Client: What makes this site a hard chemical problem?

Consultant: It asks for two things at once. Greasy strand residues and aromatic rings call for side chains that shut out water, while polar groups and arginines close by need partners of their own. The target is [Ribosomal protein bS18]-alanine N-acetyltransferase from Wolinella succinogenes, and the binder is a nanobody. Structures and outcomes here are all computed, none measured, so whether any design really binds is unknown.

Client: These are the two chains, each numbered straight through rather than by an antibody scheme.
Target: MPALERLEQESFSASDYPLSRANFLYHIKRENPLFLAYEEGWVLGYALGLLRPKSLRLYSLAVGIEYRHQGVGKRLLEGVMEEAMRLGKKEVTLEVRESNQRARILYEKAGFELWKRLEGYYPDGEAGVRLRKALS
Starting nanobody: EVQLLESGGGLVQPGGSLRLSCAASGRISSIISLAWFRQAPGKERELVSEIFINDSINYADSVKGRFTISRDNSKNTLYLQMNSLKPEDTAVYYCNALRSVDGVLYSYWGQGTLVTVSS

The predicted pose of the binder on its target:
């Protein structure tokens, strides 16, 4: 299994999911932290952040289709929030298509709240919604 | 949809070098990682090296210090410089791209290029 330069391997607990062999790793770059869920070199999902002075913006999060409904997305999101807290950020923010109910449910269950609607945000003209979660 | 085309494979003596290329085309703006995998006869496909959208790079332990992954974004091309080649590096090398669309991660593969390290 390939090793990553960043030391925060296995920061996630896997006890609640069928990913007992999966490793969760962090590739931290100064401005764009990368969070991976993978097994033996295969990427199961990822999250990519953008660091701001007071916030982490979750730029994207995606899970391989065969691993959806196995909690990979929730685990990645938990890792993003833990790292944001470790770095002293006040909040995590993100944008998602207004129509993407699956993603919105994931974020709402994680404590994100609607901040504002963004008319015409996506290239095809669909509105986005901006969500945020304050960190303690 | 992403198309990947590998080139640069061939026969080389132990200790030699090869440079593999992978040209990416299609819907490439949402690619989050590019990688090289290899599969020797009778073995499972294994990761060789990968480069992520944030420029993080990972190498398999067996190739660290000998192989170098890089990319040229202006040509949408991924490279693998392979030095100090050994017989155990003999395999079909595959280019892989991961593309993110609306919360779903899709995997795309090239057809592969054969590397043979033999005297």
């Amino acid at each position: 299994m390939p090793a990553l330069e960043r030391l925060e391997q296995e920061s996630f607990s896997a006890s609640d999911y069928p990913l007992s062999r999966a490793n969760f790793l962090y590739h931290i770059k100064r401005e764009n932290p990368l969070f991976l869920a993978y097994e033996e070199g295969w990427v199961l999902g990822y999250a990519l952040g953008l660091l701001r002075p007071k916030s982490l913006r979750l730029y994207s999060l995606a899970v391989g289709i065969e691993y959806r409904h196995q909690g990979v997305g929730k685990r990645l999101l938990e890792g993003v929030m833990e790292e944001a807290m470790r770095l002293g950020k006040k909040e995590v923010t993100l944008e998602v298509r207004e129509s993407n109910q699956r993603a919105r449910i994931l974020y709402e269950k994680a404590g994100f709240e609607l901040w504002k609607r963004l008319e015409g945000y996506y290239p095809d003209g669909e509105a986005g919604v901006r969500l945020r979660k304050a960190l303690s | 949809e992403v198309q990947l085309l590998e080139s640069g494979g061939g026969l080389v003596q132990p200790g030699g070098s090869l440079r593999l290329s992978c040209a990416a085309s299609g819907r490439i703006s949402s690619i989050i990682s590019l990688a090289w995998f290899r599969q020797a006869p009778g073995k499972e496909r294994e990761l060789v090296s990968e480069i992520f959208i944030n420029d993080s790079i990972n190498y398999a332990d067996s190739v660290k210090g000998r192989f170098t992954i890089s990319r040229d974004n202006s040509k949408n091309t991924l490279y693998l410089q392979m030095n100090s080649l050994k017989p155990e590096d003999t395999a079909v090398y595959y280019c892989n791209a991961l593309r993110s669309v609306d919360g779903v991660l899709y995997s795309y593969w090239g057809q592969g290029t054969l590397v043979t390290v033999s005297s």
Where does the nanobody touch?

Consultant: In the model, CDR2 lays F52 on the target's L34, L36 and V43, and I53 on its L48. In CDR3, L105 covers the target's Y46, A62 and V63, and the backbone of G103 hydrogen-bonds to the backbone of V63. I32 in CDR1 also meets Y46.

Client: Start with L98->V in CDR3. How does predicted affinity change?

Consultant: It falls. L98 rests on the target's V43, and V98 has no steady contact, probably because valine is shorter. The pose shifts, and binder residues E50 and N58 both pick up the target's Y38, but this doesn't make up the difference. The starting design remains the best design so far.

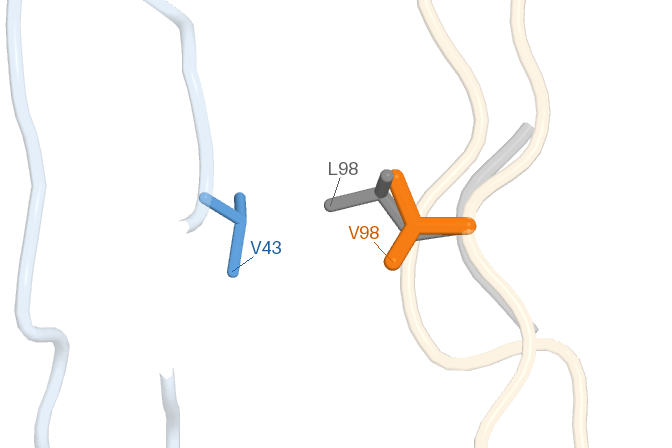
L98->V beside the target's V43, with the old side chain in gray, the new one in orange and the target in blue. Here and below, any dashes link polar atoms that lie close in one sampled model; the text follows the consensus of the predictions, so the two can differ.

Client: Next, E50->D/D55->I/S100->Q. If built, would that mutant beat the best design so far?

Consultant: Most likely not; it is predicted to fall far short. In CDR2, E50 only grazes the target's G41 and V43, and D55 its K29; in CDR3, S100 hydrogen-bonds to Y46. The model finds no reliable placement for the mutant, so there are no new contacts to read. Losing a negative charge near K29 may hurt, but the three replacements can't be separated. The start stays.

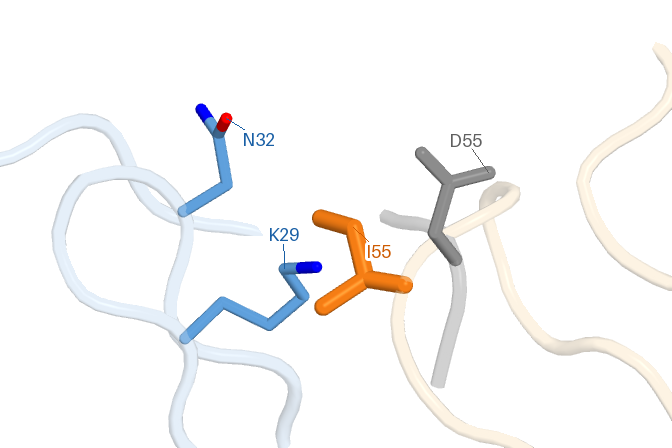
D55->I near the target's K29 and N32, with the mutant laid onto the earlier design's pose.

Client: How does N54->A/N58->E/L98->A look for binding?

Consultant: Poor: predicted binding is far worse. N54's side chain hydrogen-bonds to the backbone of the target's N32 and rests on L34, L98 covers V43, and N58, also in CDR2, has no steady contact. Alanine is small and its side chain can't hydrogen-bond, which may explain part of the loss. The mutant's pose is too uncertain to say more, or to divide the blame. Nothing is carried forward.

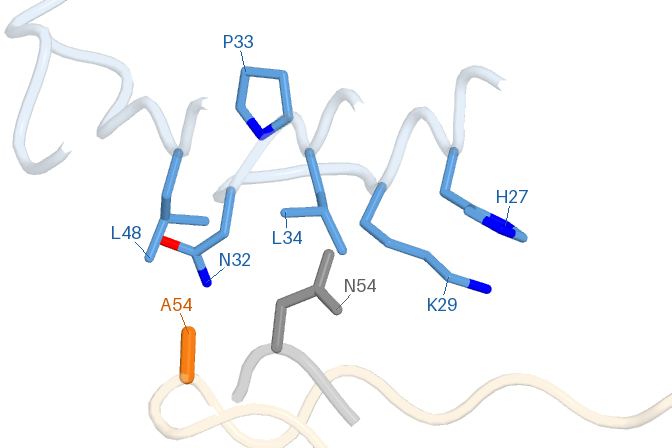
N54->A in CDR2, with the target's H27, K29, N32, P33, L34 and L48.

Client: Is predicted binding better or worse with D102->P, in CDR3?

Consultant: Far worse, and this replacement stands alone. D102 forms a salt bridge with the target's R97. Proline has no charge to offer an arginine, a likely reason for the drop, though the mutant has no dependable pose to confirm it. The start is still the best design so far.

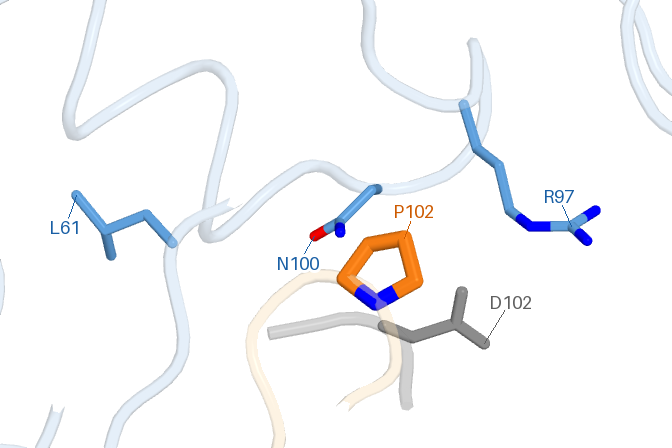
D102->P near the target's L61, R97 and N100, with the mutant laid onto the earlier design's pose.

Client: Is S56->R, in CDR2, something I'd regret ordering?

Consultant: Probably: binding is predicted to get far worse. S56 is a small residue resting against the target's H27. Arginine is much larger and positively charged, so it may not be tolerated there. That is inference, since the model can't place this mutant confidently. The start is kept.

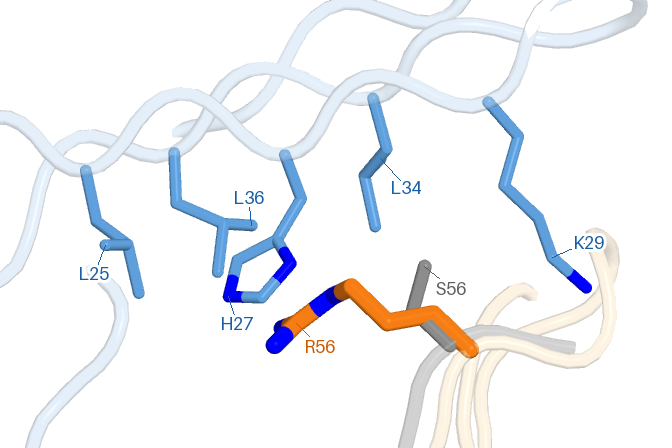
S56->R in CDR2, with the target's L25, H27, K29, L34 and L36.

Client: Does G103->N/V104->D/S107->P, all in CDR3, favour binding or disfavour it?

Consultant: It favours it strongly, by prediction. N103 keeps the backbone bond to the target's V63, and its side chain adds hydrogen bonds to N100 and to the backbone of L61. V104 rests on I65 and R68; D104 instead forms salt bridges with R68 and R102. Position 107 has no steady contact before or after. Opposite charges probably help, but the pose also shifts and the replacements come together, so none earns sole credit. All three are carried forward in the new best design so far.

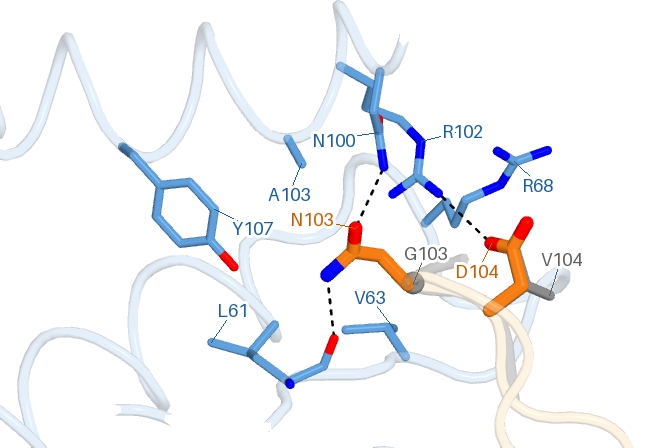
G103->N and V104->D among the target's L61, V63, R68, N100, R102, A103 and Y107.

Client: On that design, what does I53->P/S56->Y/D102->Y do to predicted affinity?

Consultant: It lowers it. P53 loses I53's contact with the target's L48. Y56 keeps H27 and adds L34 and L36, while Y102 swaps the salt bridge with R97 for packing against it. The extra contact from Y56 doesn't rescue the group; the lost charge pairing may matter, but no single replacement can be blamed. The N103/D104/P107 design stays.

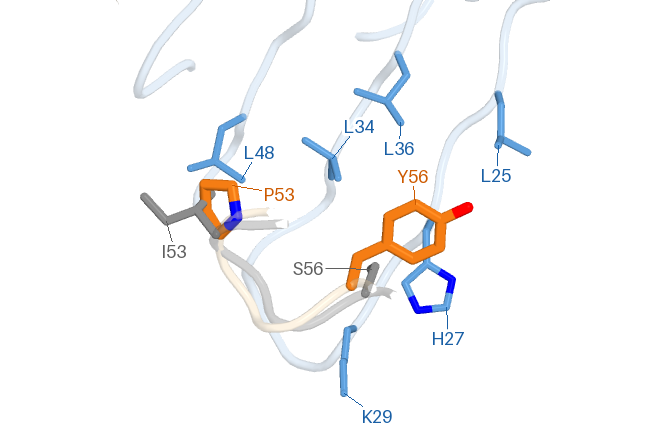
S56->Y and I53->P in CDR2, with the target's L25, H27, K29, L34, L36 and L48.

Client: Suppose N103->I is built on its own. Would it beat the best design so far?

Consultant: Most likely, yes; predicted binding is better. I103 keeps the backbone bond to the target's V63 but gives up the side-chain hydrogen bonds to N100 and the L61 backbone. In return it packs on R102, A103 and L106. Elsewhere, D102 gains a hydrogen bond to N100, and L105 a second backbone bond, to I65. A greasy side chain probably suits A103 and L106. I103 is carried forward.

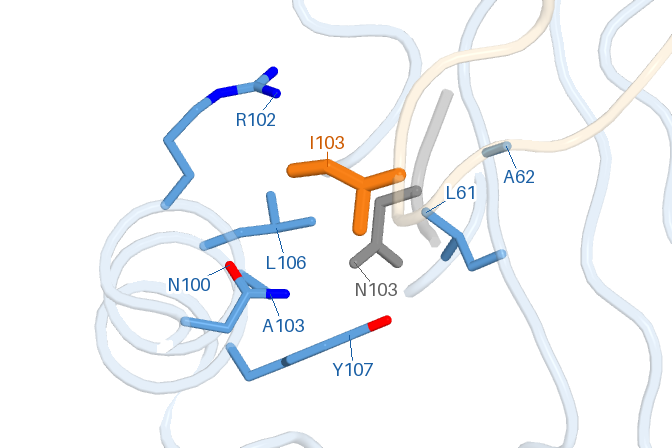
N103->I among the target's L61, A62, N100, R102, A103, L106 and Y107.

Client: How does S56->F/D102->N/L105->I look?

Consultant: Unpromising: binding is predicted to deteriorate badly. F56 keeps the target's H27 and adds L34, and I105 keeps its greasy contacts and adds G45. But N102 only skims N100, L105's backbone bond to I65 disappears, and I103 loses L106. The lost polar contacts may outweigh the added packing, though the shares can't be assigned. The I103 design stays.

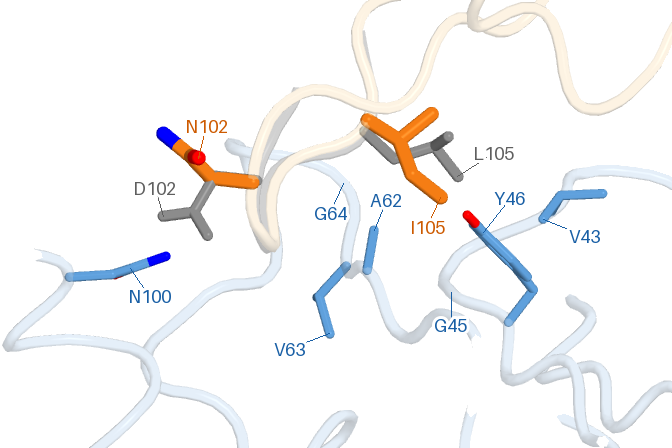
L105->I and D102->N in CDR3, with the target's V43, G45, Y46, A62, V63, G64 and N100.

Client: And I32->V/F52->L/L98->F: is predicted binding better or worse?

Consultant: Far worse. V32 still meets the target's Y46, and F98 keeps V43 and adds W42. L52, however, holds only L34, where F52 also covers L36 and V43. Framework residue F37 loses W42, and E50 and N58 lose Y38. Leucine lacks phenylalanine's broad aromatic ring, which may explain the thinner cover, but the replacements are tested together. None is kept.

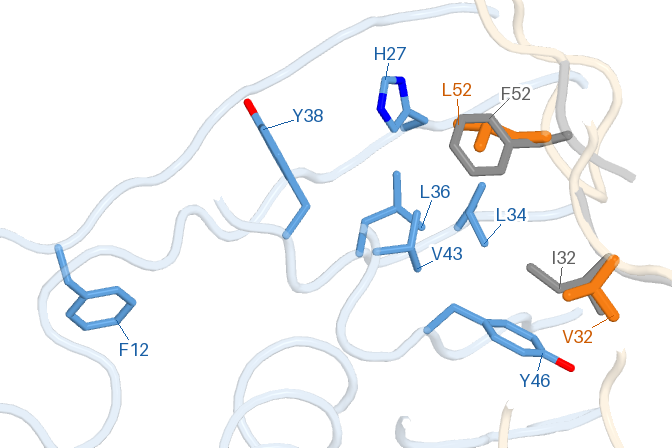
F52->L and I32->V, with the target's F12, H27, L34, L36, Y38, V43 and Y46.

Client: Would I regret ordering E50->I/N58->V/I103->V?

Consultant: Probably; the prediction is much worse binding. E50 and N58 both hydrogen-bond to the target's Y38, and I50 and V58 have side chains that can't. V103 keeps the backbone bond to V63 and the contact with A103, but loses R102 and L106. Lost hydrogen bonding and a smaller side chain could each contribute. The best design so far is unchanged.

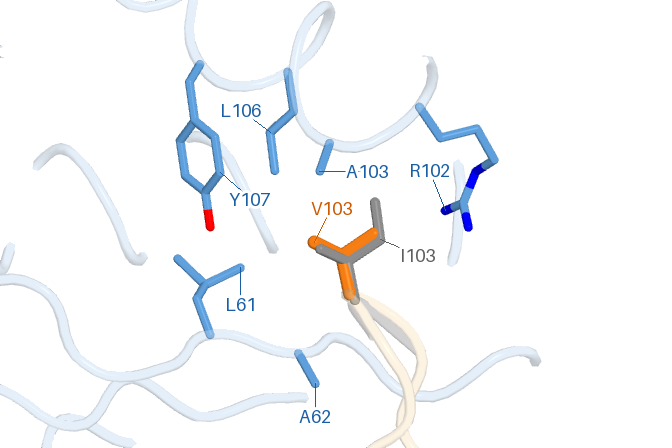
I103->V among the target's L61, A62, R102, A103, L106 and Y107.

Client: Does I57->V/S100->Q/I103->G favour binding?

Consultant: No, it disfavours it strongly in the prediction. G103 keeps only the backbone bond to the target's V63, having no side chain to cover R102, A103 and L106. Q100 gives up the hydrogen bond to Y46 for one to S60 and adds A62. Position 57, in CDR2, has no steady contact either way. The missing side chain at 103 is a likely cost, though not an isolated one. I103 remains.

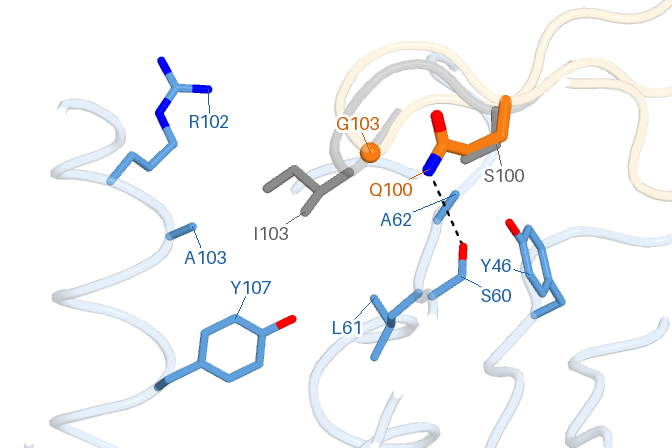
I103->G and S100->Q, with the target's Y46, S60, L61, A62, R102, A103 and Y107.

Client: What happens to predicted affinity with I32->P/S56->K/S100->I?

Consultant: It drops sharply. I32 and S100 both meet the target's Y46, S100 through a hydrogen bond as well, and S56 sits on H27. Isoleucine's side chain can't replace that hydrogen bond, a possible factor. The mutant settles into no trustworthy pose, so the contacts can't explain more. The I103 design stands.

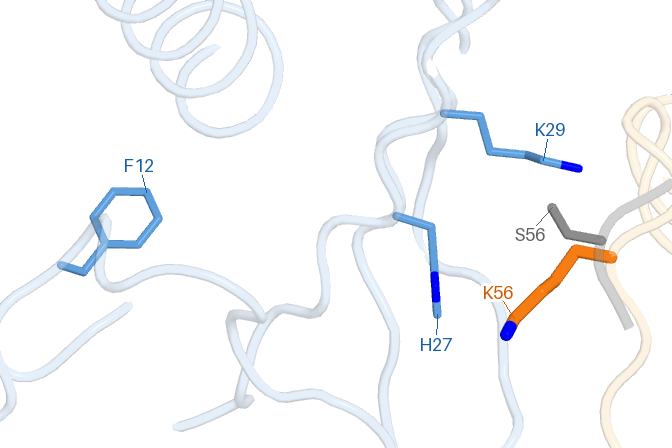
S56->K in CDR2, with the target's F12, H27 and K29.

Client: Would I32->M/I103->W/Y106->F beat it?

Consultant: Probably not; it is predicted to fall well short. M32 still meets the target's Y46, and F106 still meets I65. W103 keeps the backbone bond to V63 but loses the packing on R102, A103 and L106, and D102 loses N100. Tryptophan may simply be too bulky here, although it isn't tested alone. Nothing changes in the best design so far.

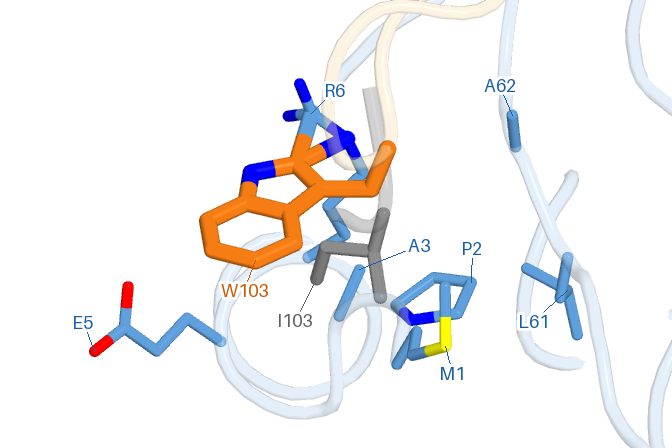
I103->W, with the target's M1, P2, A3, E5, R6, L61 and A62.

Client: How does Y106->R look by itself?

Consultant: Poor; predicted binding is worse. R106 still rests on the target's I65, but I103 loses L106 and L105 loses its backbone bond to I65. Adding positive charge near the target's arginines is a plausible cost. Y106 stays.

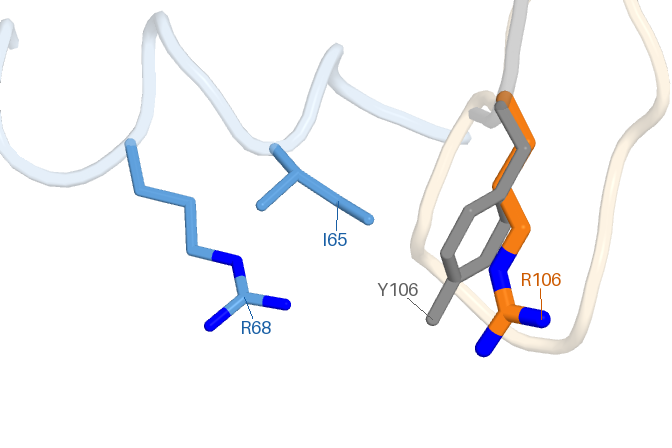
Y106->R in CDR3, with the target's I65 and R68.

Client: Is binding better or worse with S56->D/L98->Y/Y106->K?

Consultant: Far worse, as predicted. The nanobody adopts a different pose: D56 leaves H27 and merely brushes the target's Q101, Y98 moves from V43 to R102, and K106 moves from I65 to H69. With the whole pose changed, no one replacement explains the result. The mutant is set aside.

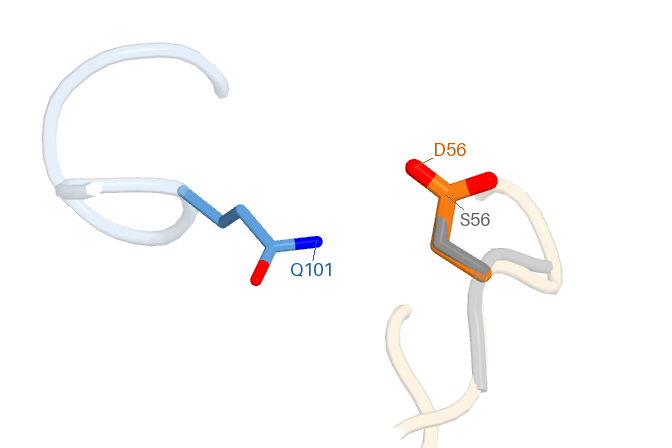
S56->D near the target's Q101, with the old binder laid onto the new pose.

Client: So which design comes out on top?

Consultant: The one with I103, D104 and P107, predicted to bind far better than the start.
Final nanobody: EVQLLESGGGLVQPGGSLRLSCAASGRISSIISLAWFRQAPGKERELVSEIFINDSINYADSVKGRFTISRDNSKNTLYLQMNSLKPEDTAVYYCNALRSVDIDLYPYWGQGTLVTVSS

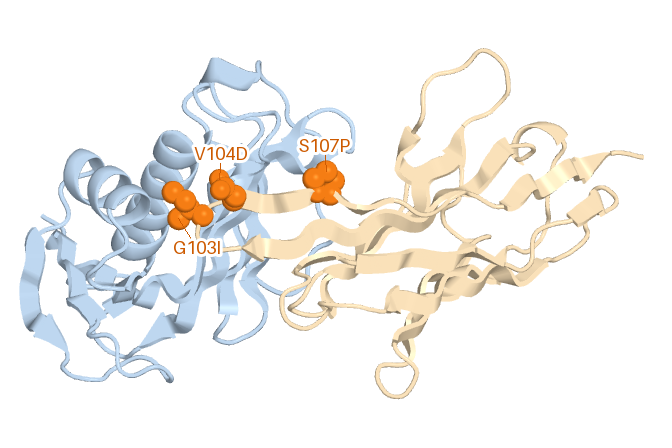
The whole final complex, target in pale blue and nanobody in pale orange, with side chains that differ from the start as orange spheres.

Client: What does this target want from a binder?

Consultant: The predictions favor a greasy core with polar contacts around it. F52, I53, L98 and L105 cover the target's strands. Leucine at 98 is the best supported, since valine alone is worse there. At 103, a mid-sized greasy side chain is favored: isoleucine beats asparagine directly, while valine, glycine and tryptophan appear only in losing groups.

Around that core, an acid at 104 suits R68 and R102, though it arrives with other replacements. An acid at 102 also looks valuable, and proline there is harmful on its own. E50 and N58 serve Y38, and S100 serves Y46, but their replacements are never tested alone.

Keep 56 small and uncharged: arginine alone is far worse, and every other replacement there sits in a losing group, even those that add contacts. Keep tyrosine at 106, where arginine alone is worse. Above all, avoid counting contacts gained at one position without checking what the rest of the interface loses.